The starting design is a nanobody modeled against a blue (type 1) copper domain-containing protein from Halobacteria.

Target sequence: MKGAAGFDGSVADETDAKSPTVKVGAQSEKGPYAFDPAVIRVSTGTEVTWQWTGKGSVHNVVAKGGAFSSGDPVSDASATYSHTFEESGTYLYYCDPHRSLGMKGAVVVEK

Starting nanobody: QVQLQESGGGLVQAGGSLRLSCAASGNISSIYEIGWYRQAPGKEREFVAAITIYGSTYYADSVKGRFTISRDNAKNTVYLQMNSLKPEDTAVYYCASIGNGYWGQGTQVTVSS

A model of the two together, with the target as the first chain:
């Protein structure tokens, strides 16, 4: 997670959450170019929902390696994207438009 | 602490072109992304295009292929080249320093049929 905007080095433990959420376009030192929480830990079978703040022009959620993608970048504050994580592992992802600004995150999936 | 000044708006016939300029001053080092938004009468403000300090550009689907955003770092100015204009493009166009929420006062673009 080096260089991730808004990342403070901590992992949000959501292993007990049924429907954890991540903000898309959360405030960082550079502006609304962060995922918040930047790193979450969930149990296998968890559906994670990304919720757009509507700030920071356009954003998307794209997994490194292509395991999941929210598609074309959008700006609407009502936009959401969900993905269910069936297998344990660490899934790195980024916002395509703002990758160079450090807009990236991770989902750590445990049994 | 960031000031943005738009210019280049006006009246143009459908199919024509205009170039908008957004000159930035003040705390330039705080600017990571400059964008254009537009608002037509009776409608909500909508995203048009943006450019980051690293040169990445993004466009609304309605303007892709017709509009080009660019920047001149020496002049601290971002441009929006608008080609193949349609009456639907009629709006007040606003420049924004997106990351810190500073906006210009807007420039009117009117496209006649």
């Amino acid at each position: 997670m080096k260089g991730a905007a808004g990342f403070d080095g901590s992992v949000a433990d959501e292993t007990d959450a049924k429907s954890p959420t991540v903000k898309v376009g959360a405030q960082s030192e550079k502006g609304p170019y962060a995922f918040d929480p930047a790193v979450i830990r969930v149990s296998t079978g968890t559906e994670v929902t990304w919720q757009w703040t509507g700030k920071g022009s356009v954003h998307n959620v794209v997994a490194k390696g292509g395991a999941f993608s929210s598609g074309d970048p959008v700006s609407d504050a009502s936009a959401t994207y969900s993905h269910t994580f069936e297998e344990s592992g660490t899934y790195l992802y980024y916002c395509d438009p703002h990758r160079s600004l450090g807009m990236k995150g991770a989902v750590v999936v445990e049994k | 602490q960031v000031q943005l000044q738009e210019s280049g708006g006006g009246l143009v016939q459908a199919g024509g072109s205009l170039r908008l300029s957004c000159a930035a001053s003040g705390n330039i080092s705080s600017i990571y992304e400059i964008g254009w938004y537009r608002q037509a009468p009776g409608k909500e403000r909508e995203f048009v295009a943006a450019i980051t300090i690293y040169g990445s550009t993004y466009y609304a689907d309605s303007v892709k292929g017709r509009f080009t955003i660019s920047r001149d770092n020496a002049k601290n100015t971002v441009y929006l080249q608008m080609n193949s204009l349609k009456p639907e493009d009629t709006a007040v166009y606003y420049c924004a320093s997106i990351g810190n929420g500073y906006w210009g006062q807007g420039t009117q673009v009117t496209v006649s049929s």

Residues are numbered sequentially along each chain, not by an antibody convention. All structures here are computed rather than measured, so read every effect on binding as a prediction.

The nanobody sits mostly on target loops. In its CDR1, Glu33 hydrogen-bonds to target Tyr33, Ser57 and His98, while Tyr32 rests on target Lys30 and Leu101. In CDR2, Tyr54 covers the target's helical Ser100 and Leu101, and Tyr58 lies on target Val58 and Pro97. In CDR3, Ile98 meets target Gly56 and Ser57, and the Gly99 backbone hydrogen-bonds to target Tyr33. Framework Phe47 leans on target Ser57 and Val58.

## Candidate 1: position 100

The first mutation puts histidine in place of the binder's Asn100, a CDR3 residue with no steady target contact. The predicted affinity trails far behind that of the starting design. No reliable pose emerges, which the contacts do not explain.

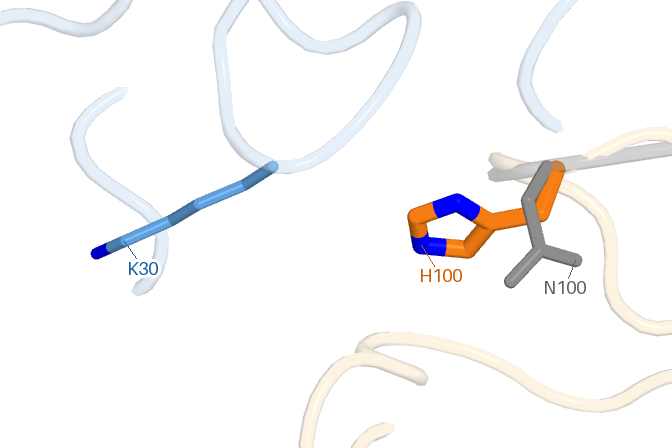
Histidine in place of Asn100, overlaid on the earlier pose near target Lys30, with the old side chain gray, the new one orange and target residues blue. Here and below, any dashes link polar atoms that lie close in one sampled model; the description keeps to bonds found in a majority of the models.

## Candidate 2: position 58

Threonine goes in place of the binder's Tyr58, which packs against target Val58 and Pro97 and hydrogen-bonds to the backbone of target Asp96. This is a large predicted loss for binding. The variant has no dependable pose, perhaps because threonine is too short to keep contacts that this design relies on.

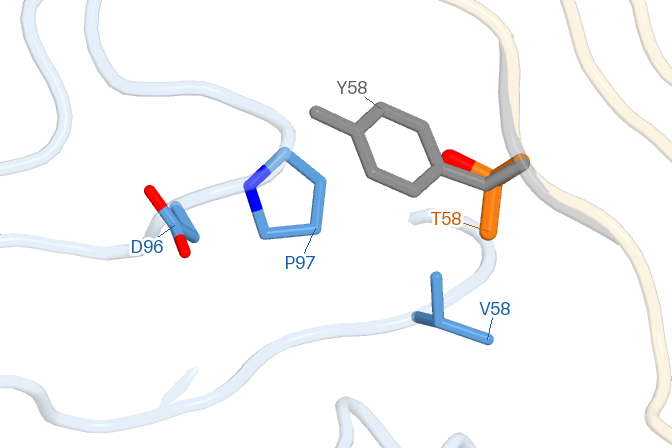
Threonine in place of Tyr58, overlaid on the earlier pose beside target Val58, Asp96 and Pro97.

## Candidate 3: positions 53 and 56

In CDR2, phenylalanine goes in place of Ile53, which grazes target Leu101, and asparagine in place of Ser56, which brushes target Pro97 and Ser100. In the model, this variant looks like a far worse binder than the starting design. Its placement is uncertain, and neither mutation can be singled out.

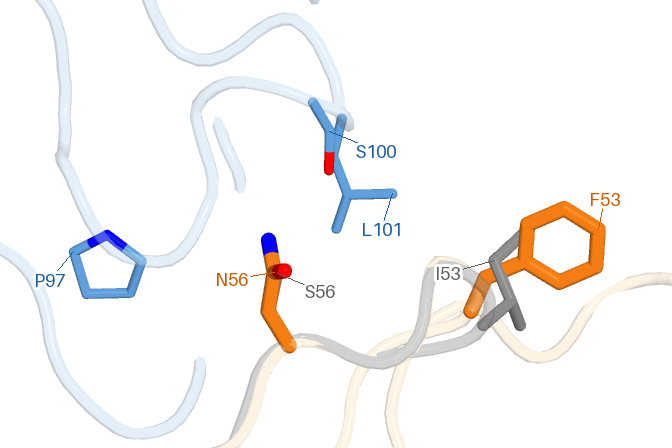
Phenylalanine in place of Ile53 and asparagine in place of Ser56, overlaid on the earlier pose near target Pro97, Ser100 and Leu101.

## Candidate 4: positions 56 and 101

This binder has tyrosine in place of the lightly touching Ser56, and asparagine in place of Gly101, a CDR3 residue without steady contacts. Following these mutations, it is predicted to bind more strongly and becomes the best design so far.

Its Tyr56 packs against target Asp96 and Pro97 and hydrogen-bonds to that aspartate, while its Asn101 gains no lasting contact. Aromatic rings stack well on proline, so tyrosine is the likelier contributor, though the pair is not separated. Both carry forward.

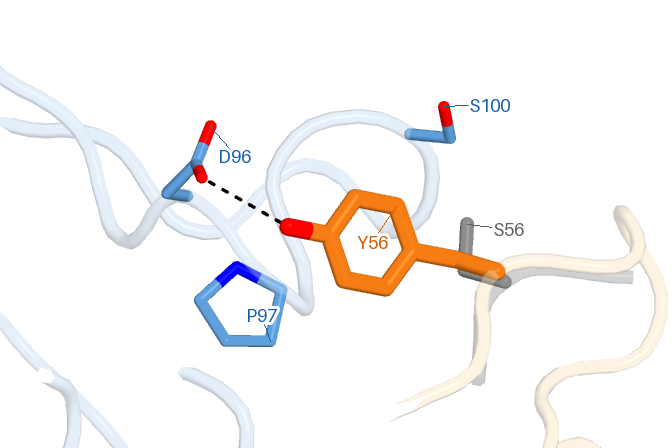
Tyrosine in place of Ser56, beside target Asp96, Pro97 and Ser100.

## Candidate 5: position 56

Isoleucine goes in place of the binder's new Tyr56, the ring against target Asp96 and Pro97. The computed affinity falls far below that of the best design so far. No convincing pose is found, suggesting that a branched hydrocarbon cannot stand in for the flat ring and its hydroxyl.

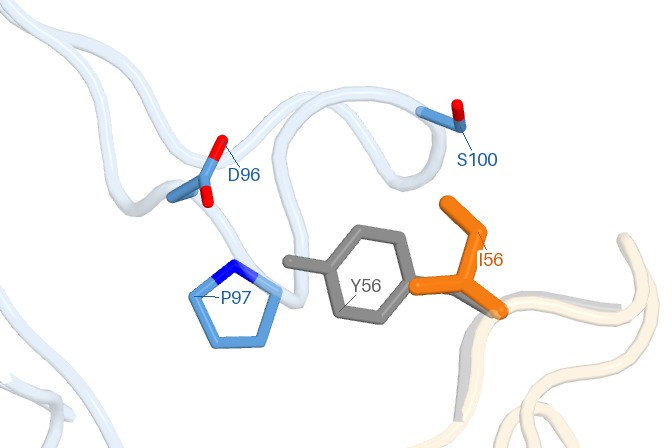
Isoleucine in place of Tyr56, overlaid on the earlier pose near target Asp96, Pro97 and Ser100.

## Candidate 6: position 33

Glutamine goes in place of the binder's Glu33, which hydrogen-bonds to target Tyr33, Ser57 and His98 and packs against both rings. The mutation is a severe loss for modeled binding, and the pose becomes unreliable. Glutamine keeps the shape but drops the charge and turns one acceptor into a donor, so this site probably needs the carboxylate.

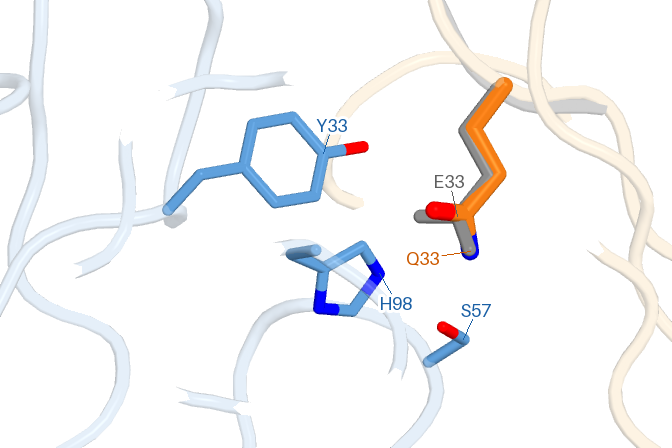
Glutamine in place of Glu33, overlaid on the earlier pose among target Tyr33, Ser57 and His98.

## Candidate 7: position 32

Valine goes in place of the binder's Tyr32, which rests on target Lys30 and Leu101. The variant looks like a far better binder in the prediction and becomes the best design so far.

Valine keeps target Leu101 and trades Lys30 for Tyr33. A compact nonpolar group plausibly nestles between that leucine and tyrosine better than a long ring does.

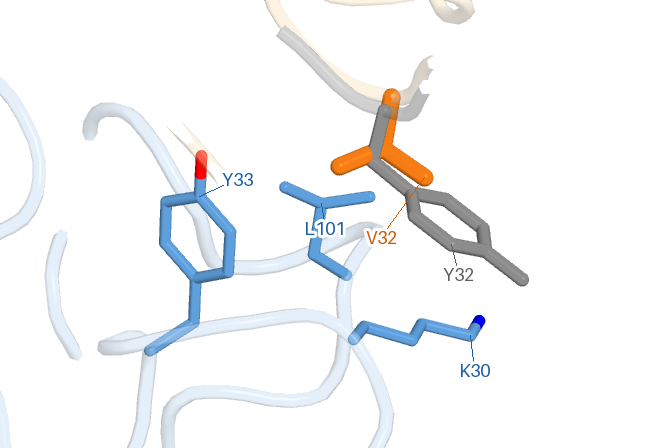
Valine in place of Tyr32, with target Lys30, Tyr33 and Leu101.

## Candidate 8: position 56

Lysine goes in place of the binder's Tyr56, which now packs on target Asp96 and Pro97 without its earlier hydrogen bond. Following this mutation, the binder is expected to bind far more weakly, and it lacks a trustworthy pose. A positive charge might seem to suit the aspartate, but a flexible chain probably cannot replace the ring's packing.

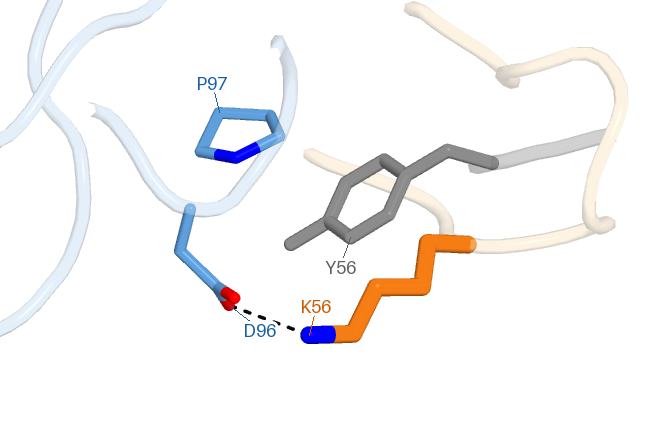
Lysine in place of Tyr56, near target Asp96 and Pro97.

## Candidate 9: position 33

Phenylalanine goes in place of the binder's Glu33, the hydrogen-bond partner of target Tyr33, Ser57 and His98. The predicted affinity trails that of the best design so far.

The nanobody takes a different pose, with the new ring on target Phe7 and Ala106. Those contacts belong to another site, and the move suggests that the original polar cluster does not welcome a nonpolar ring.

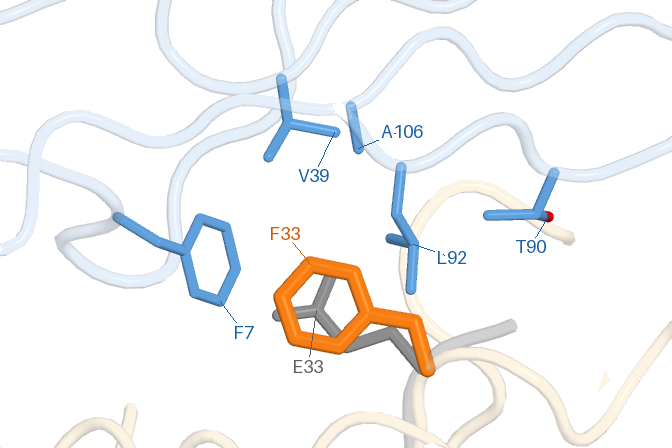
Phenylalanine in place of Glu33, with the old binder laid onto the new pose near target Phe7, Val39, Leu92 and Ala106.

## Candidate 10: position 54

Arginine goes in place of the binder's Tyr54, which covers target Ser100 and Leu101. This is a large loss for predicted binding.

Arginine keeps only the serine contact, and binder Glu33 stops packing against target Tyr33. The leucine likely prefers a broad, uncharged partner, and the disturbance appears to reach the center of the interface.

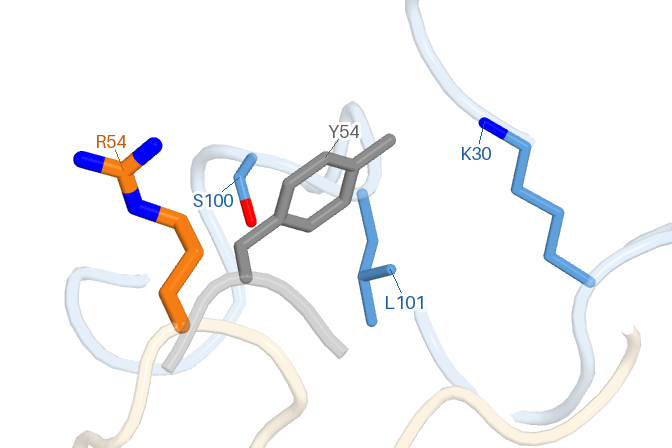
Arginine in place of Tyr54, with target Lys30, Ser100 and Leu101.

## Candidate 11: positions 32 and 33

In CDR1, asparagine goes in place of Val32, which touches target Tyr33 and Leu101, and tyrosine in place of Glu33, which bonds to target Tyr33, Ser57 and His98. As modeled, the variant looks like a much worse binder than the best design so far. No clear pose forms, and losing either the nonpolar contact or the carboxylate could be responsible.

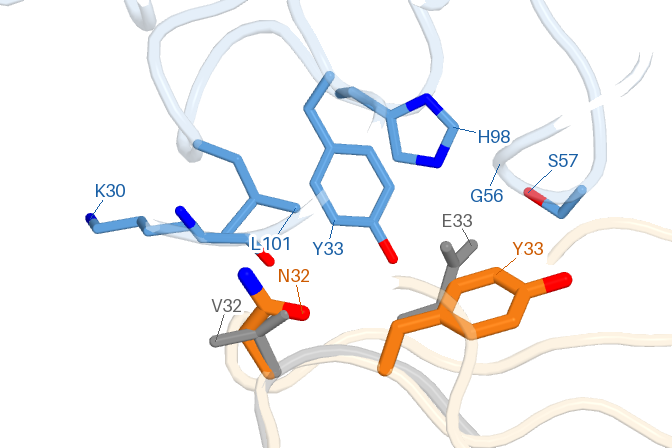
Asparagine in place of Val32 and tyrosine in place of Glu33, overlaid on the earlier pose near target Tyr33, Ser57, His98 and Leu101.

## Candidate 12: positions 33 and 98

This binder has glutamine in place of the hydrogen-bonding Glu33 and tyrosine in place of Ile98, which lies on target Gly56 and Ser57. Following these mutations, it is predicted to bind much more weakly, with no settled pose. Glutamine alone had that effect earlier, so little is learned about the tyrosine.

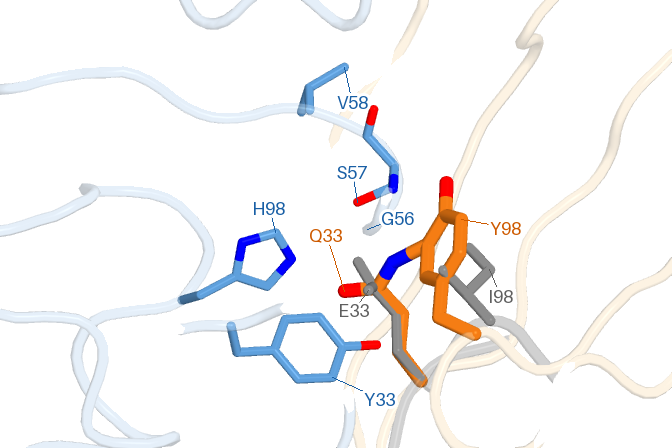
Glutamine in place of Glu33 and tyrosine in place of Ile98, overlaid on the earlier pose near target Tyr33, Gly56, Ser57 and His98.

## Candidate 13: position 99

Serine goes in place of the binder's Gly99, whose backbone hydrogen-bonds to target Tyr33. The expected affinity lags far behind that of the best design so far, and the pose is uncertain. Glycine's backbone freedom may help CDR3 lie against the target, though the contacts do not establish this.

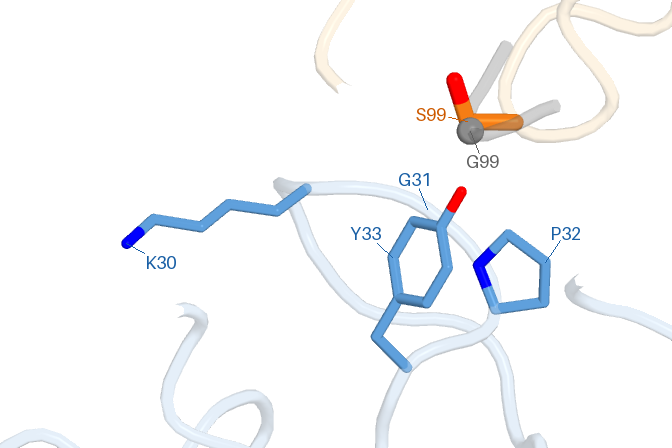
Serine in place of Gly99, near target Lys30, Gly31, Pro32 and Tyr33.

## Candidate 14: position 58

Threonine again goes in place of the binder's Tyr58, which by now packs on target Val58 and Pro73 and hydrogen-bonds to that proline's backbone. The mutation is a predicted gain for binding and gives the new best design so far.

Threonine packs on target Val58 and Pro97, the pair that tyrosine originally touched. The same mutation fared badly in candidate 2; with Val32 and Tyr56 now supporting the binder, a smaller residue may fit better here. A mutation's effect depends on its surroundings.

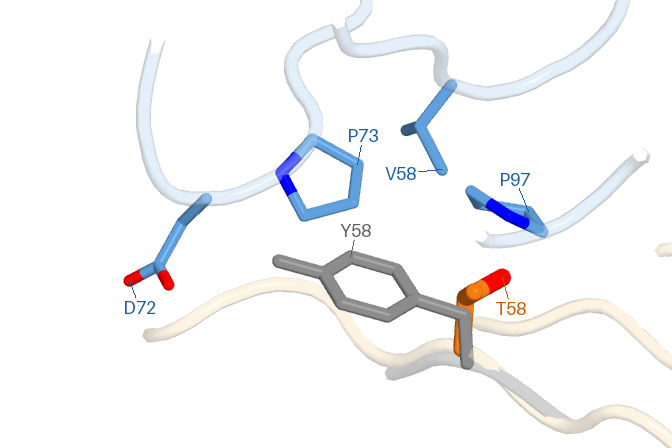
Threonine in place of Tyr58, with target Val58, Asp72, Pro73 and Pro97.

## Candidate 15: position 32

Tyrosine returns in place of the binder's Val32, which sits against target Tyr33 and Leu101. The variant looks like a worse binder than the best design so far, by prediction. The ring regains target Lys30 but gives up Tyr33, supporting the idea that valine's contact is the more useful one.

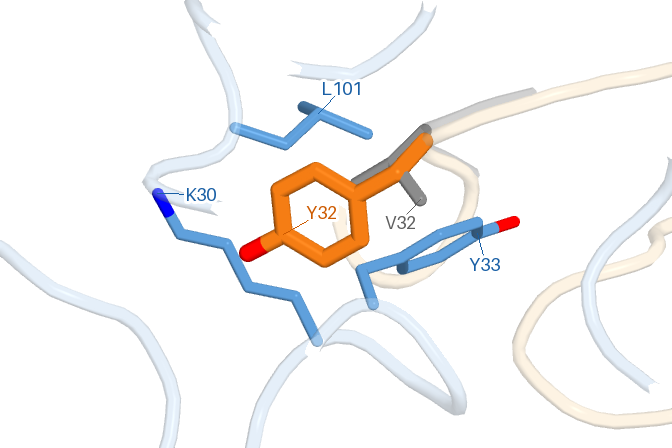
Tyrosine in place of Val32, with target Lys30, Tyr33 and Leu101.

## Candidate 16: positions 56 and 99

This binder has leucine in place of Tyr56, which lies on target Asp96 and Pro97, and aspartate in place of Gly99, the backbone partner of target Tyr33. Following these mutations, it is expected to bind far more weakly. It cannot be placed reliably, and since both positions have been sensitive alone, either could be the cause.

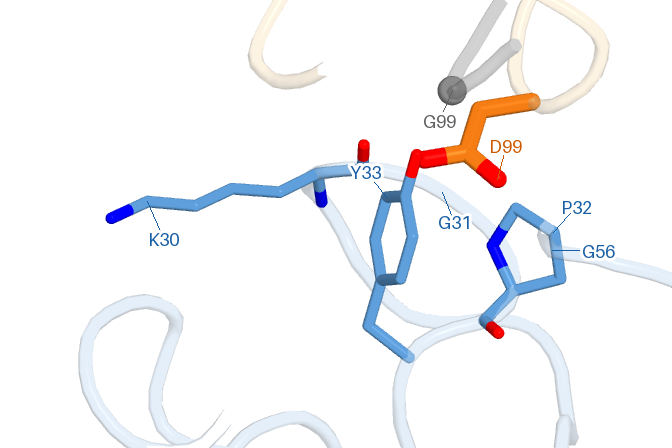
Aspartate in place of Gly99, overlaid on the earlier pose near target Gly31, Pro32, Tyr33 and Gly56.

## Candidate 17: positions 53 and 98

Leucine goes in place of the binder's Ile53, now without steady contacts, and glutamate in place of its Ile98, which rests on target Gly56 and Ser57. The predicted affinity roughly equals that of the best design so far, and neither mutation is kept.

Leucine gains no contact. Glutamate packs on target Pro32 and Gly56 and hydrogen-bonds to the backbones of Gly56 and Ser57. Binder Tyr37 also bonds to that serine's backbone, and binder Asp61 no longer sits near the like-charged target Asp72. However, binder Gly99 loses its bond to target Tyr33, so gains and losses may cancel.

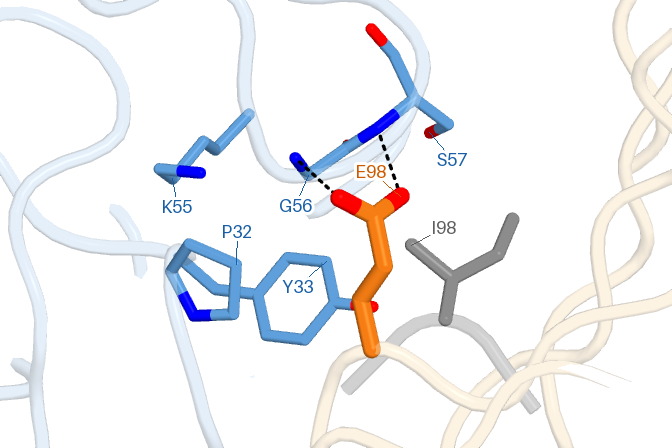
Glutamate in place of Ile98, with target Pro32, Tyr33, Gly56 and Ser57.

## Candidate 18: positions 54 and 99

Leucine goes in place of the binder's Tyr54, which covers target Ser100 and Leu101, and asparagine in place of its Gly99, which bonds to target Tyr33. Together they are a loss for computed binding.

Asparagine keeps the backbone bond and adds packing on that tyrosine, so a side chain can fit here. Leucine, however, reaches only target Ser100, and binder Thr58 loses target Pro97. Thinner CDR2 packing is a plausible cause, but neither mutation is isolated.

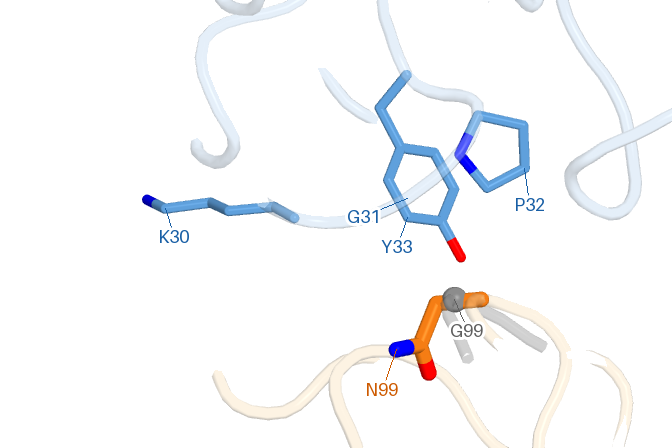
Asparagine in place of Gly99, with target Lys30, Gly31, Pro32 and Tyr33.

## Candidate 19: positions 32 and 56

Threonine goes in place of the binder's Val32, against target Tyr33 and Leu101, and asparagine in place of its Tyr56, against target Asp96 and Pro97. The modeled variant looks like a far worse binder than the best design so far. No credible pose remains. Both mutations make a packing residue more polar, and either may be to blame.

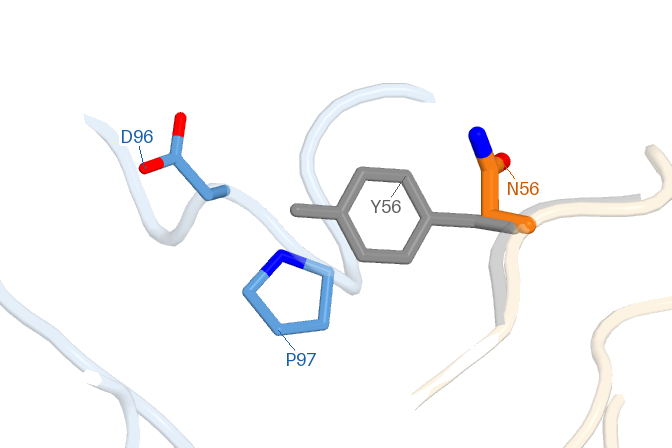
Asparagine in place of Tyr56, overlaid on the earlier pose near target Asp96 and Pro97.

## The resulting design

Candidate 14 is the best overall, carrying Val32, Tyr56, Thr58 and Asn101. It is predicted to bind far better than the starting design, and its interface is modeled with confidence.

Final nanobody: QVQLQESGGGLVQAGGSLRLSCAASGNISSIVEIGWYRQAPGKEREFVAAITIYGYTTYADSVKGRFTISRDNAKNTVYLQMNSLKPEDTAVYYCASIGNNYWGQGTQVTVSS

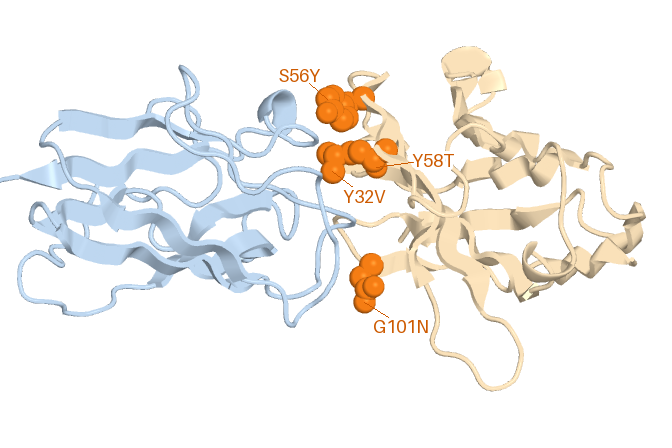
The whole final complex, with the target pale blue, the binder pale orange and the side chains that differ from the start as orange spheres.

The predictions favor a glutamate at binder position 33, bonding to target Tyr33, Ser57 and His98, surrounded by close packing. That packing comes from a compact nonpolar valine at 32 against target Tyr33 and Leu101, and from tyrosines at 54 and 56 over the target's Ser100–Leu101 and Asp96–Pro97 pairs. Threonine is favored at 58, against target Val58 and Pro97, but only in the context of the other retained mutations. Glycine is the safest choice at 99, whereas 98 appears to accept isoleucine or glutamate. Binder Phe47 keeps its contacts throughout from start to final design, and Asp61 ends near the like-charged target Asp72, but neither is tested by mutation.

The predictions argue against neutralizing binder position 33, putting a bulky ring at 32, or trading the rings at 54 and 56 for positively charged or aliphatic side chains. They also disfavor histidine at binder position 100, a reminder that a residue without steady contacts is not necessarily free to change.